# Reading a nanobody interface with a bacterial DUF1905 protein

The target was a bacterial DUF1905 domain-containing protein: MSDHVFHAQVWEHSPDEPGSRHFLTLPADVAEDVAFEAGPRGGFGSVRVEVTVGRSTWRTSLFPDSKAGTFVLPMKKPVRLANDLHAGDTCEVRLTLVGS

The starting binder was a nanobody (VHH) of 125 residues: EVQLLESGGGLVQPGGSLRLSCAASGFTDDFAAMSWVRQAPGKGPEWVSGILVALGIPYYARSVKGRFTISRDNSKNTLYLQMNSLRAEDTAVYYCARTYADYPVGYGWSGFEYRGQGTLVTVSS

Predicted complex (target, then binder):
């Protein structure tokens, strides 16, 4: 079980619509390491993680985006507000895979 | 409170089509993953298809890829499964389910936070 530390830019899905959502995209090399550490995955192919960004630590799932060859990480509003993060901002991310 | 209600099952001939619906209410988290899971008589649950609701990214089991299409209508909070080219082995009770994790292996339904009561699909001549 390894810590993965990287920087990623927050991006917004459909910014002109109410209820738009925010994500991070894992760098390709980090995504490769995460996929290898996770091993075989059923269903969605998602990976459960514990994430630390700034003042916040929470659990969520990384969701594969096979067209992009990586994972997306949801950035929930409470986390963004606690850390004053907006679309376009870059943040340091620490994540660790968690078992089921 | 989250509620899920499946509909659209029925009797169909091999090669036929059906569209299943799942009416969903009470969600407070838009990052949910939604799935269709089926259970044939005497077998454990089999994950069929899923969707990452916020991004609309679909996922399919190998056994249904190219025949089934998952979709969602955001304005009606409804999840759909379009099933084409149906085969006898598709006969099962189909469930709509919500999860934040991978589909569980070896423990039946324990990886799903919520599920409906199911709708029966029978594919027979």
């Amino acid at each position: 079980m390894s810590d993965h530390v990287f920087h990623a830019q927050v991006w917004e899905h459909s910014p002109d619509e109410p209820g738009s959502r925010h994500f991070l995209t894992l760098p390709a090399d980090v995504a490769e390491d995460v996929a290898f550490e996770a091993g075989p995955r059923g269903g969605f192919g998602s990976v459960r993680v514990e994430v630390t960004v700034g003042r916040s630590t929470w659990r969520t799932s990384l969701f594969p985006d096979s067209k992009a060859g990586t994972f997306v990480l949801p950035m929930k509003k409470p986390v963004r507000l606690a850390n004053d993060l907006h679309a376009g901002d870059t943040c340091e991310v620490r994540l660790t895979l968690v078992g089921s | 409170e989250v509620q899920l209600l499946e509909s659209g099952g029925g009797l169909v001939q091999p090669g036929g089509s059906l569209r299943l619906s799942c009416a969903a209410s009470g969600f407070t988290d838009d990052f949910a993953a939604m799935s269709w899971v089926r259970q044939a008589p005497g077998k454990g649950p089999e994950w069929v298809s899923g969707i990452l609701v916020a991004l609309g990214i679909p996922y399919y089991a190998r056994s249904v890829k190219g025949r089934f299409t998952i979709s969602r209508d955001n304005s009606k909070n409804t999840l759909y499964l379009q099933m084409n080219s149906l085969r006898a082995e598709d006969t099962a009770v189909y469930y709509c389910a919500r999860t934040y994790a991978d589909y569980p292996v070896g423990y039946g339904w324990s990886g799903f936070e919520y599920r409906g009561q199911g709708t029966l699909v029978t594919v027979s001549s």

Residues are numbered sequentially along each chain, without an antibody numbering scheme. All structures and outcomes here were computed, and none was measured.

The site spanned several of the target's strands and their neighboring loops. From the binder's CDR1, D30 formed a salt bridge with target R21, F31 lay against target R21, F23, P74 and K76, and A33 met target F44 and F63. From CDR2, L52 touched target F63, A54 and L55 sat around target F23, I57 reached target D65, and Y59 rested on target F44 and P64. The binder's framework contributed W47, against target G43.

Each design made one substitution in the best binder so far, called the incumbent, and was compared with it. A substitution was carried forward only if it improved the prediction.

## The aromatic patch and the loop margins

The first design made L55F in CDR2, where the leucine lay against a largely aromatic patch of target W11, H13, F23 and V72. One would expect this variant to bind more weakly than the starting design, which remained the incumbent. It could not be placed on the target with confidence. A rigid phenyl ring may have fitted the patch less well than the smaller, more flexible leucine.

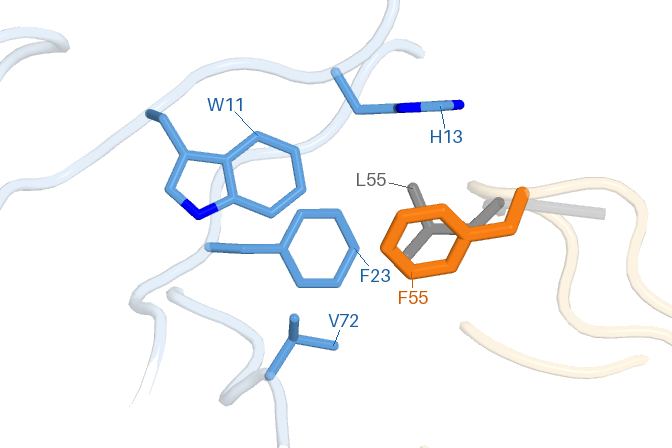
L55F is shown with target W11, H13, F23 and V72, with the old side chain in gray, the new one in orange and the target's residues in blue. Throughout, dashed lines are the polar contacts of just the one model drawn; only those that persist from model to model count as bonds in the text.

Y103L replaced a CDR3 tyrosine that had no consistent contact with the target. Taken on its own, it appeared neutral for predicted binding and was not kept. The leucine only grazed target R48 and S61, suggesting that neither side chain contributed much.

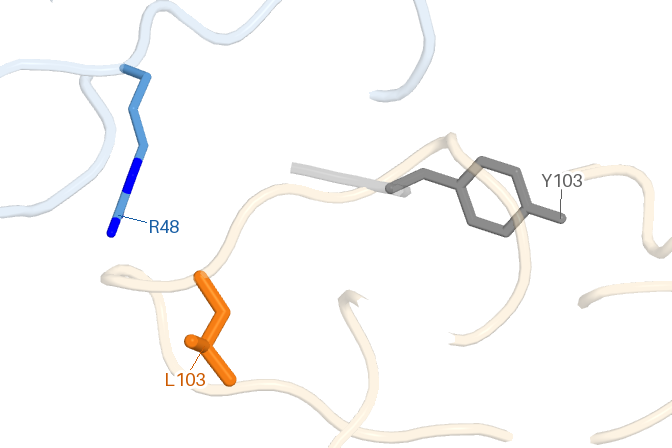
Y103L is shown near target R48, with the old binder superimposed on the new pose.

Next door, D102L changed an aspartate that also lacked a steady partner on the target. With leucine in place, the binder was predicted to bind more loosely, so the aspartate stayed. No reliable pose emerged, and the contacts did not explain the loss. An acidic group may simply suit a neighborhood containing target R41, R48 and R59 better than a hydrocarbon does.

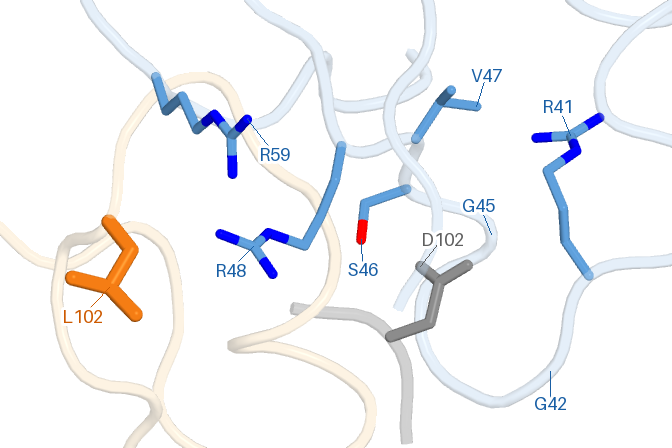
D102L is shown near target R41, S46, R48 and R59, with the variant superimposed on the earlier design's pose.

In CDR1, D29Q altered another aspartate with no lasting target contact. Bearing this substitution, the binder was predicted to bind with unchanged strength, and the incumbent stood. The glutamine just brushed target R21, so neither the lost charge nor the added reach seemed to matter.

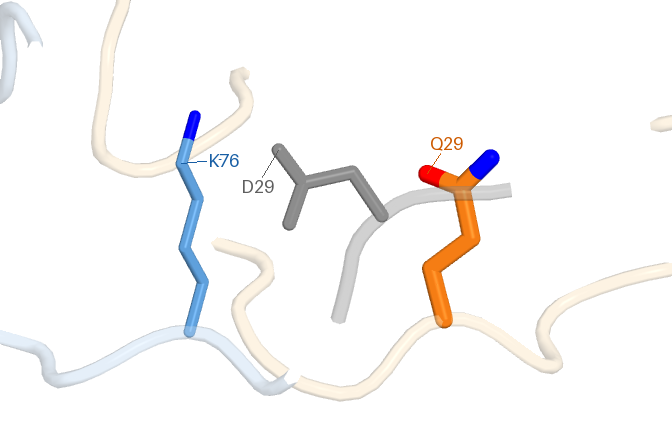
D29Q is shown with target K76.

A101V enlarged a CDR3 alanine that lightly touched target S61. One would expect this variant to bind more tightly, and it became the incumbent. The valine had no steady target contact in this model, leaving the gain without a direct explanation. One possibility is that its β-branched side chain restricted the loop to a more favorable shape.

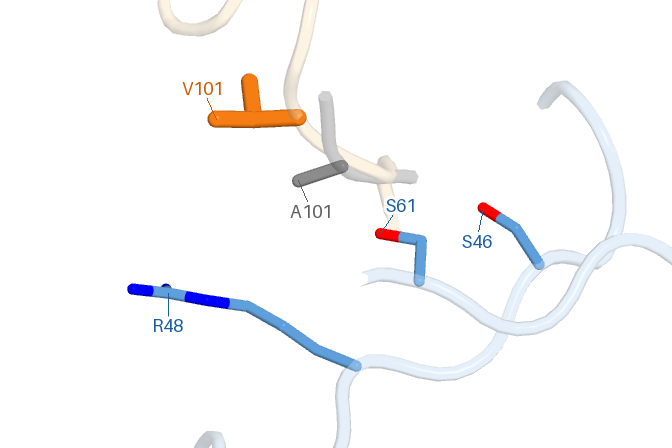
A101V is shown with target S46, R48 and S61.

## Where CDR1 and CDR2 meet the strands

Y59K changed a CDR2 tyrosine that rested on target F44 and P64 and hydrogen-bonded to the backbone of P64. Taken on its own, it appeared to disfavor predicted binding strongly and was dropped. The variant had no dependable pose. Lysine offers no flat ring to lay against a phenylalanine and a proline, and its flexible tip was probably a poor replacement for a rigidly held hydroxyl.

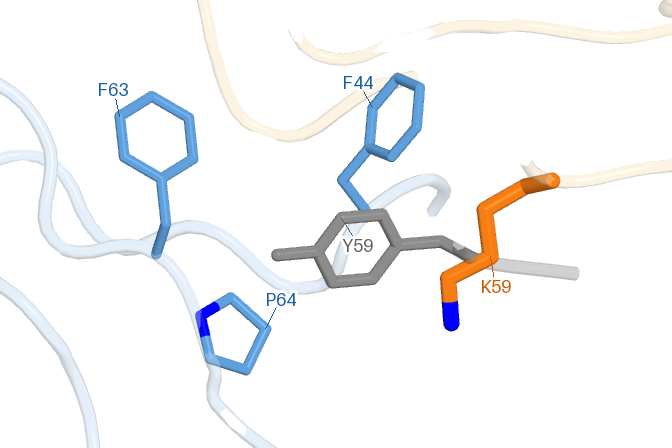
Y59K is shown with target F44, F63 and P64.

Y59F kept the ring that met target F44 and P64 and removed only the hydroxyl. With this change, the binder was predicted to bind far more loosely, so tyrosine stayed. Again, no convincing pose was found. Because the two residues differ by a single oxygen, this comparison pointed to the hydroxyl, and probably its bond to the target backbone, as important.

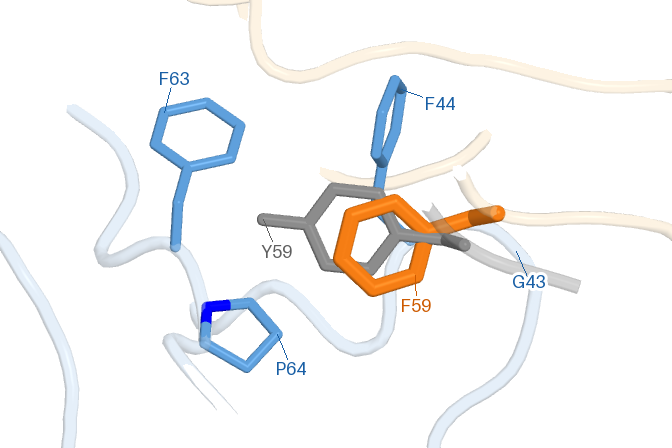
Y59F is shown with target G43, F44, F63 and P64.

F31Y added a hydroxyl to the CDR1 phenylalanine, which in the incumbent lay against target F23, P74 and K76. Bearing this substitution, the binder was predicted to bind more strongly, and the new incumbent carried both A101V and F31Y. The tyrosine preserved that packing and added hydrogen bonds to the backbone of target H22 and M75. The ring was probably already well placed, letting the hydroxyl reach polar partners at little cost.

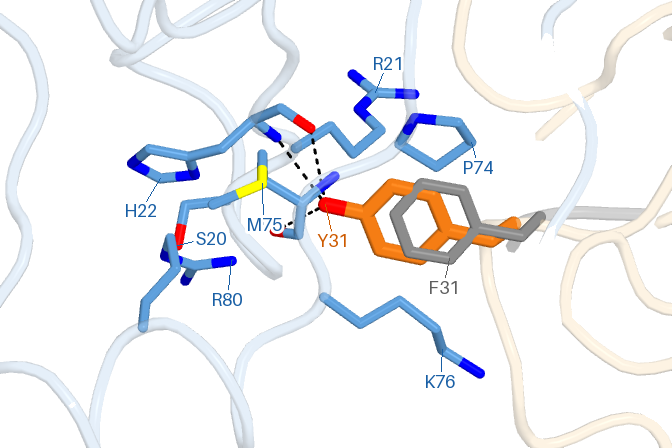
F31Y is shown among target S20, R21, H22, P74, M75, K76 and R80.

I57K put a positive charge where a CDR2 isoleucine leaned on target D65. One would expect this variant to bind just as tightly as the incumbent, and it was not carried forward. The lysine kept that contact and formed a salt bridge with target D65. Elsewhere, binder Y31 met target S20, binder Y59 met target F63, and the backbone of binder L55 bonded to target H13, while binder P104 left target R48. Salt bridges often yield little because both charges must shed water, which may have been the case here.

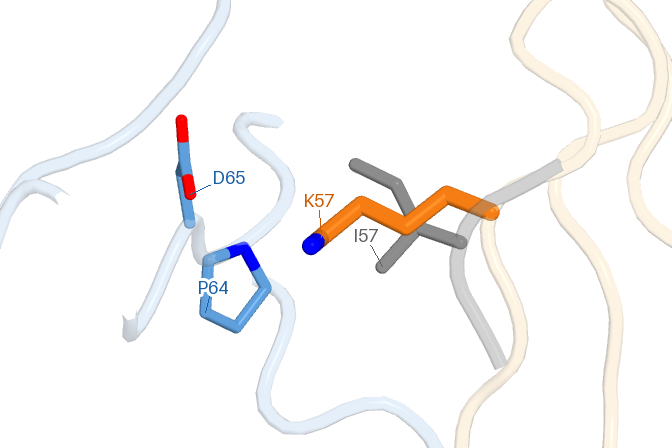
I57K is shown with target P64 and D65.

A54L enlarged the CDR2 alanine that sat against target R21 and F23. Taken on its own, it appeared to disfavor binding in the prediction, and alanine was retained. The leucine still touched target R21, and its backbone hydrogen-bonded to target H13, but it no longer packed against target F23. Binder P104 also lost target R48. The position may have had too little room for a leucine to settle against the target's ring.

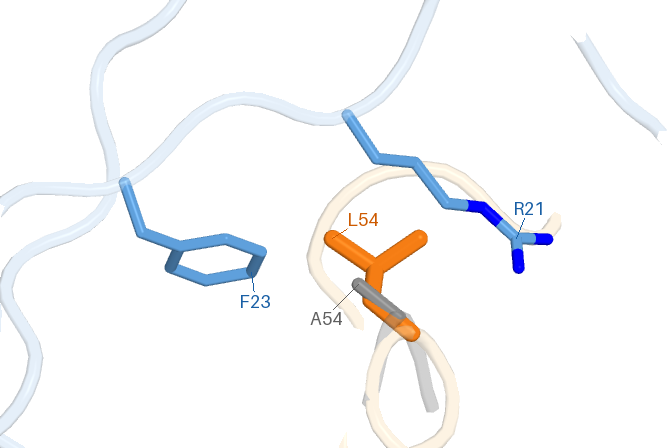
A54L is shown with target R21 and F23.

## Around the target's F44 loop and the rim

V105G removed the side chain of a CDR3 valine with no consistent target contact. With glycine there, the binder was predicted to bind as before, and the incumbent was unchanged. The glycine skimmed target G43 and F44, and binder P104 again parted from target R48. The valine side chain seemed dispensable in this setting.

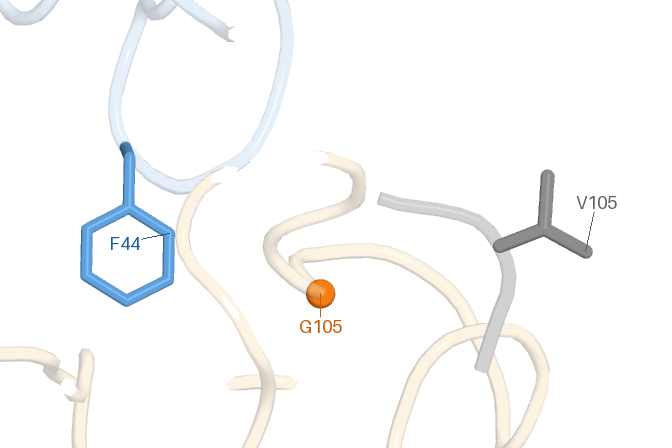
V105G is shown near target F44, with the old binder superimposed on the new pose.

S35D introduced a charge at the end of CDR1, where serine made only a glancing contact with target F44. Bearing this substitution, the binder was predicted to bind much less strongly, and it was set aside. The aspartate packed against target F44, but a closer contact need not be a favorable one. Pressing a carboxylate against a nonpolar ring probably cost it water without supplying a polar partner.

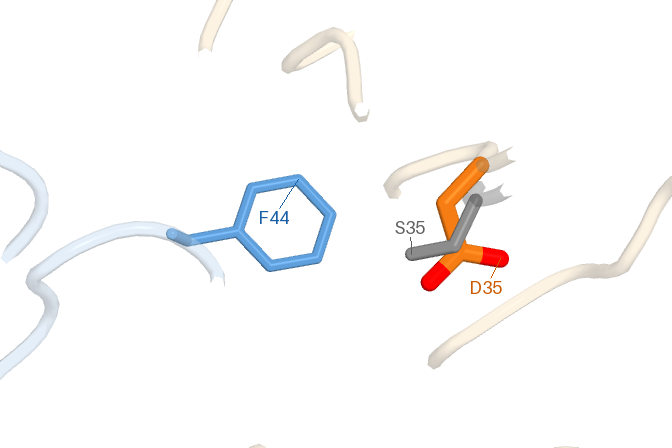
S35D is shown with target F44.

D29G returned to the CDR1 aspartate, which still had no steady target contact. One would expect this variant to bind just as tightly, so the incumbent held. The glycine made no lasting contact either, although binder Y59 picked up target F63. Together with D29Q, this suggested a tolerant position outside the working interface.

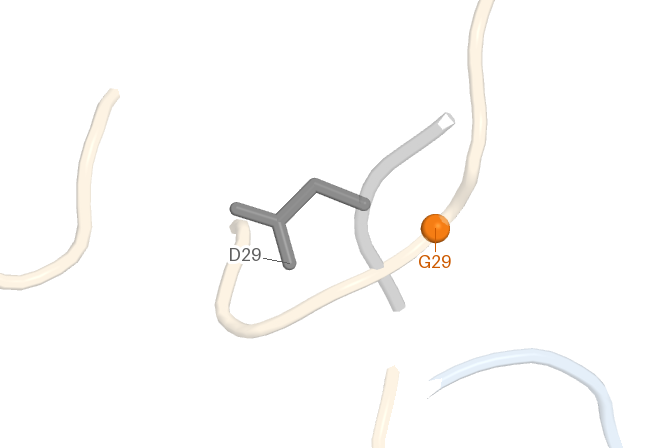
D29G is shown with the old binder superimposed on the new pose and no target residue close enough to draw.

## The CDR2 contacts and the base of CDR1

L55R placed an arginine where the CDR2 leucine now touched target W11, H13 and F23. Taken on its own, it appeared to disfavor predicted binding heavily and was discarded. No trustworthy pose was obtained. Arginine can stack on aromatic rings, but here it was probably too long and too polar for the space.

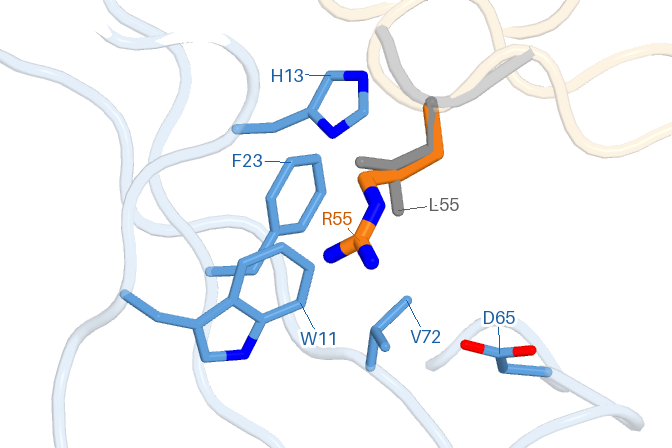
L55R is shown with target W11, H13, F23, D65 and V72, with the variant superimposed on the earlier design's pose.

L55F was then made again, this time alongside A101V and F31Y, at the same contact with target W11, H13 and F23. With phenylalanine in place, the binder was predicted to bind far more loosely than the incumbent, and leucine stayed. The pose was once more uncertain. Since a larger nonpolar residue fared poorly just as a charged one had, size and shape probably mattered here as well as hydrophobicity.

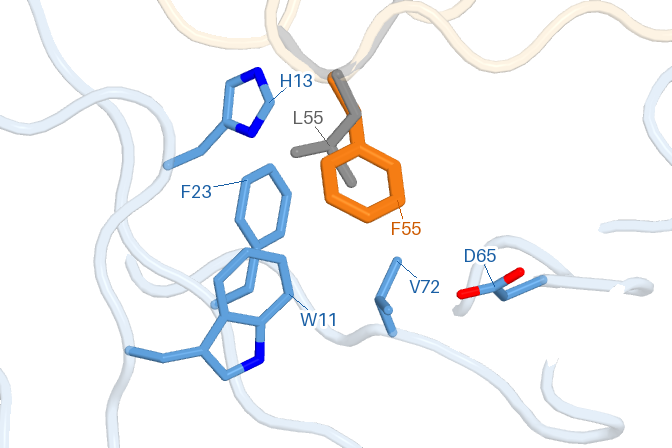
L55F is shown with target W11, H13, F23, D65 and V72.

Y59I put a branched aliphatic residue in place of the tyrosine that lay on target F44 and bonded to the backbone of target P64. Bearing this substitution, the binder was predicted to bind much less strongly, leaving the incumbent in place. The variant could not be positioned reliably. Isoleucine has neither ring nor hydroxyl, and nonpolar bulk alone was apparently not enough.

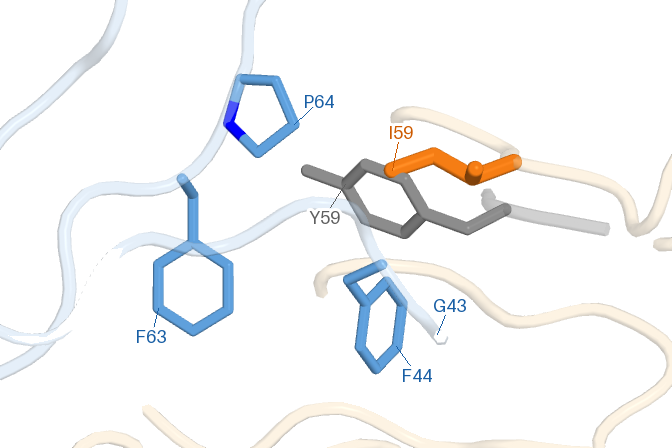
Y59I is shown with target G43, F44, F63 and P64.

Y59W presented target F44 and P64 with a larger ring that has its own hydrogen-bond donor. One would expect this variant to bind far more weakly, and it was not kept. It too lacked a credible pose. Tryptophan holds its donor in a different place from tyrosine's, so all the replacements at this position were consistent with a need for a ring with a hydroxyl at its tip.

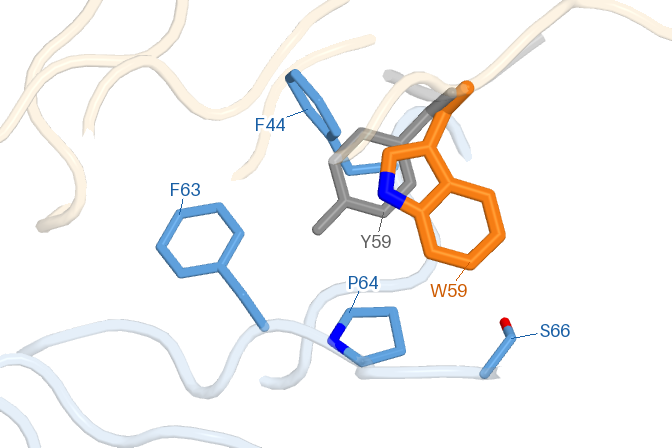
Y59W is shown with target F44, F63, P64 and S66.

M34E introduced a charge at a CDR1 methionine that only brushed target F44. Taken on its own, it appeared to favor predicted binding strongly, and the variant became the incumbent. The glutamate still only brushed target F44. Elsewhere, binder Y31 gained packing on target S20, the backbone of binder D102 hydrogen-bonded to target R48, and binder P104 lost its contact with that arginine. The glutamate's own contacts did not explain so large a gain. This position usually faces into a nanobody's core, so it may have acted by shifting the loops, and its effect on folding would be worth testing.

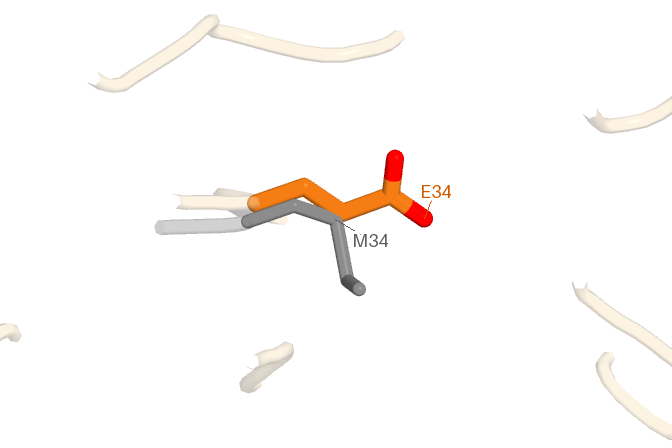
M34E is shown with no target residue close enough to draw.

## The interface as a whole

The best design overall combined F31Y, M34E and A101V: EVQLLESGGGLVQPGGSLRLSCAASGFTDDYAAESWVRQAPGKGPEWVSGILVALGIPYYARSVKGRFTISRDNSKNTLYLQMNSLRAEDTAVYYCARTYVDYPVGYGWSGFEYRGQGTLVTVSS

It was predicted to bind far better than the start, with a confidently modelled interface. In this model CDR3 was well engaged. Binder V101 packed against target F63 and P74 and made a backbone-to-backbone hydrogen bond with target S61, while the backbones of binder V101, D102 and Y103 bonded to target R48. Binder D102 also formed a salt bridge with target K76, binder V105 lay on target F44, and binder Y107 packed on target G42 and G43 and bonded to the backbone of G42.

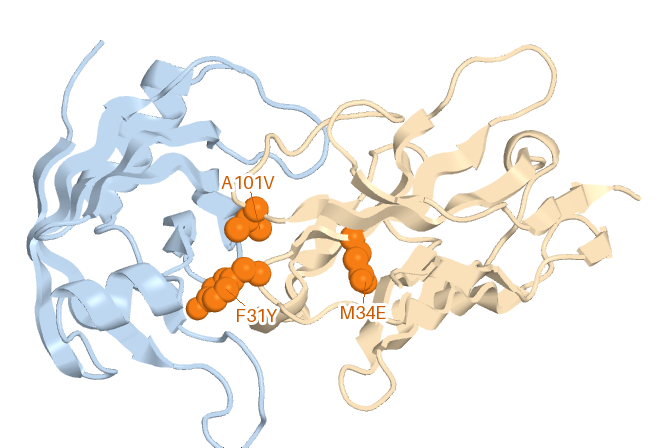
The final complex is shown with the target in pale blue, the binder in pale orange and the side chains changed by F31Y, M34E and A101V as orange spheres.

Against this target, the predictions favor tyrosines at binder positions 31 and 59, where a ring can cover aromatic and proline residues while a hydroxyl reaches the target's backbone. They favor leucine at 55 on the aromatic patch, a small alanine at 54, valine over alanine at 101 and aspartate over leucine at 102. They also strongly favor glutamate over methionine at 34, probably for an indirect reason. Binder positions 29, 57, 103 and 105 tolerated the substitutions tried, without gaining from them. The changes to avoid, by these predictions, are extra bulk at 54 or 55, a positive charge at 55, a carboxylate at 35 against target F44, and replacing the tyrosine at 59, even with phenylalanine.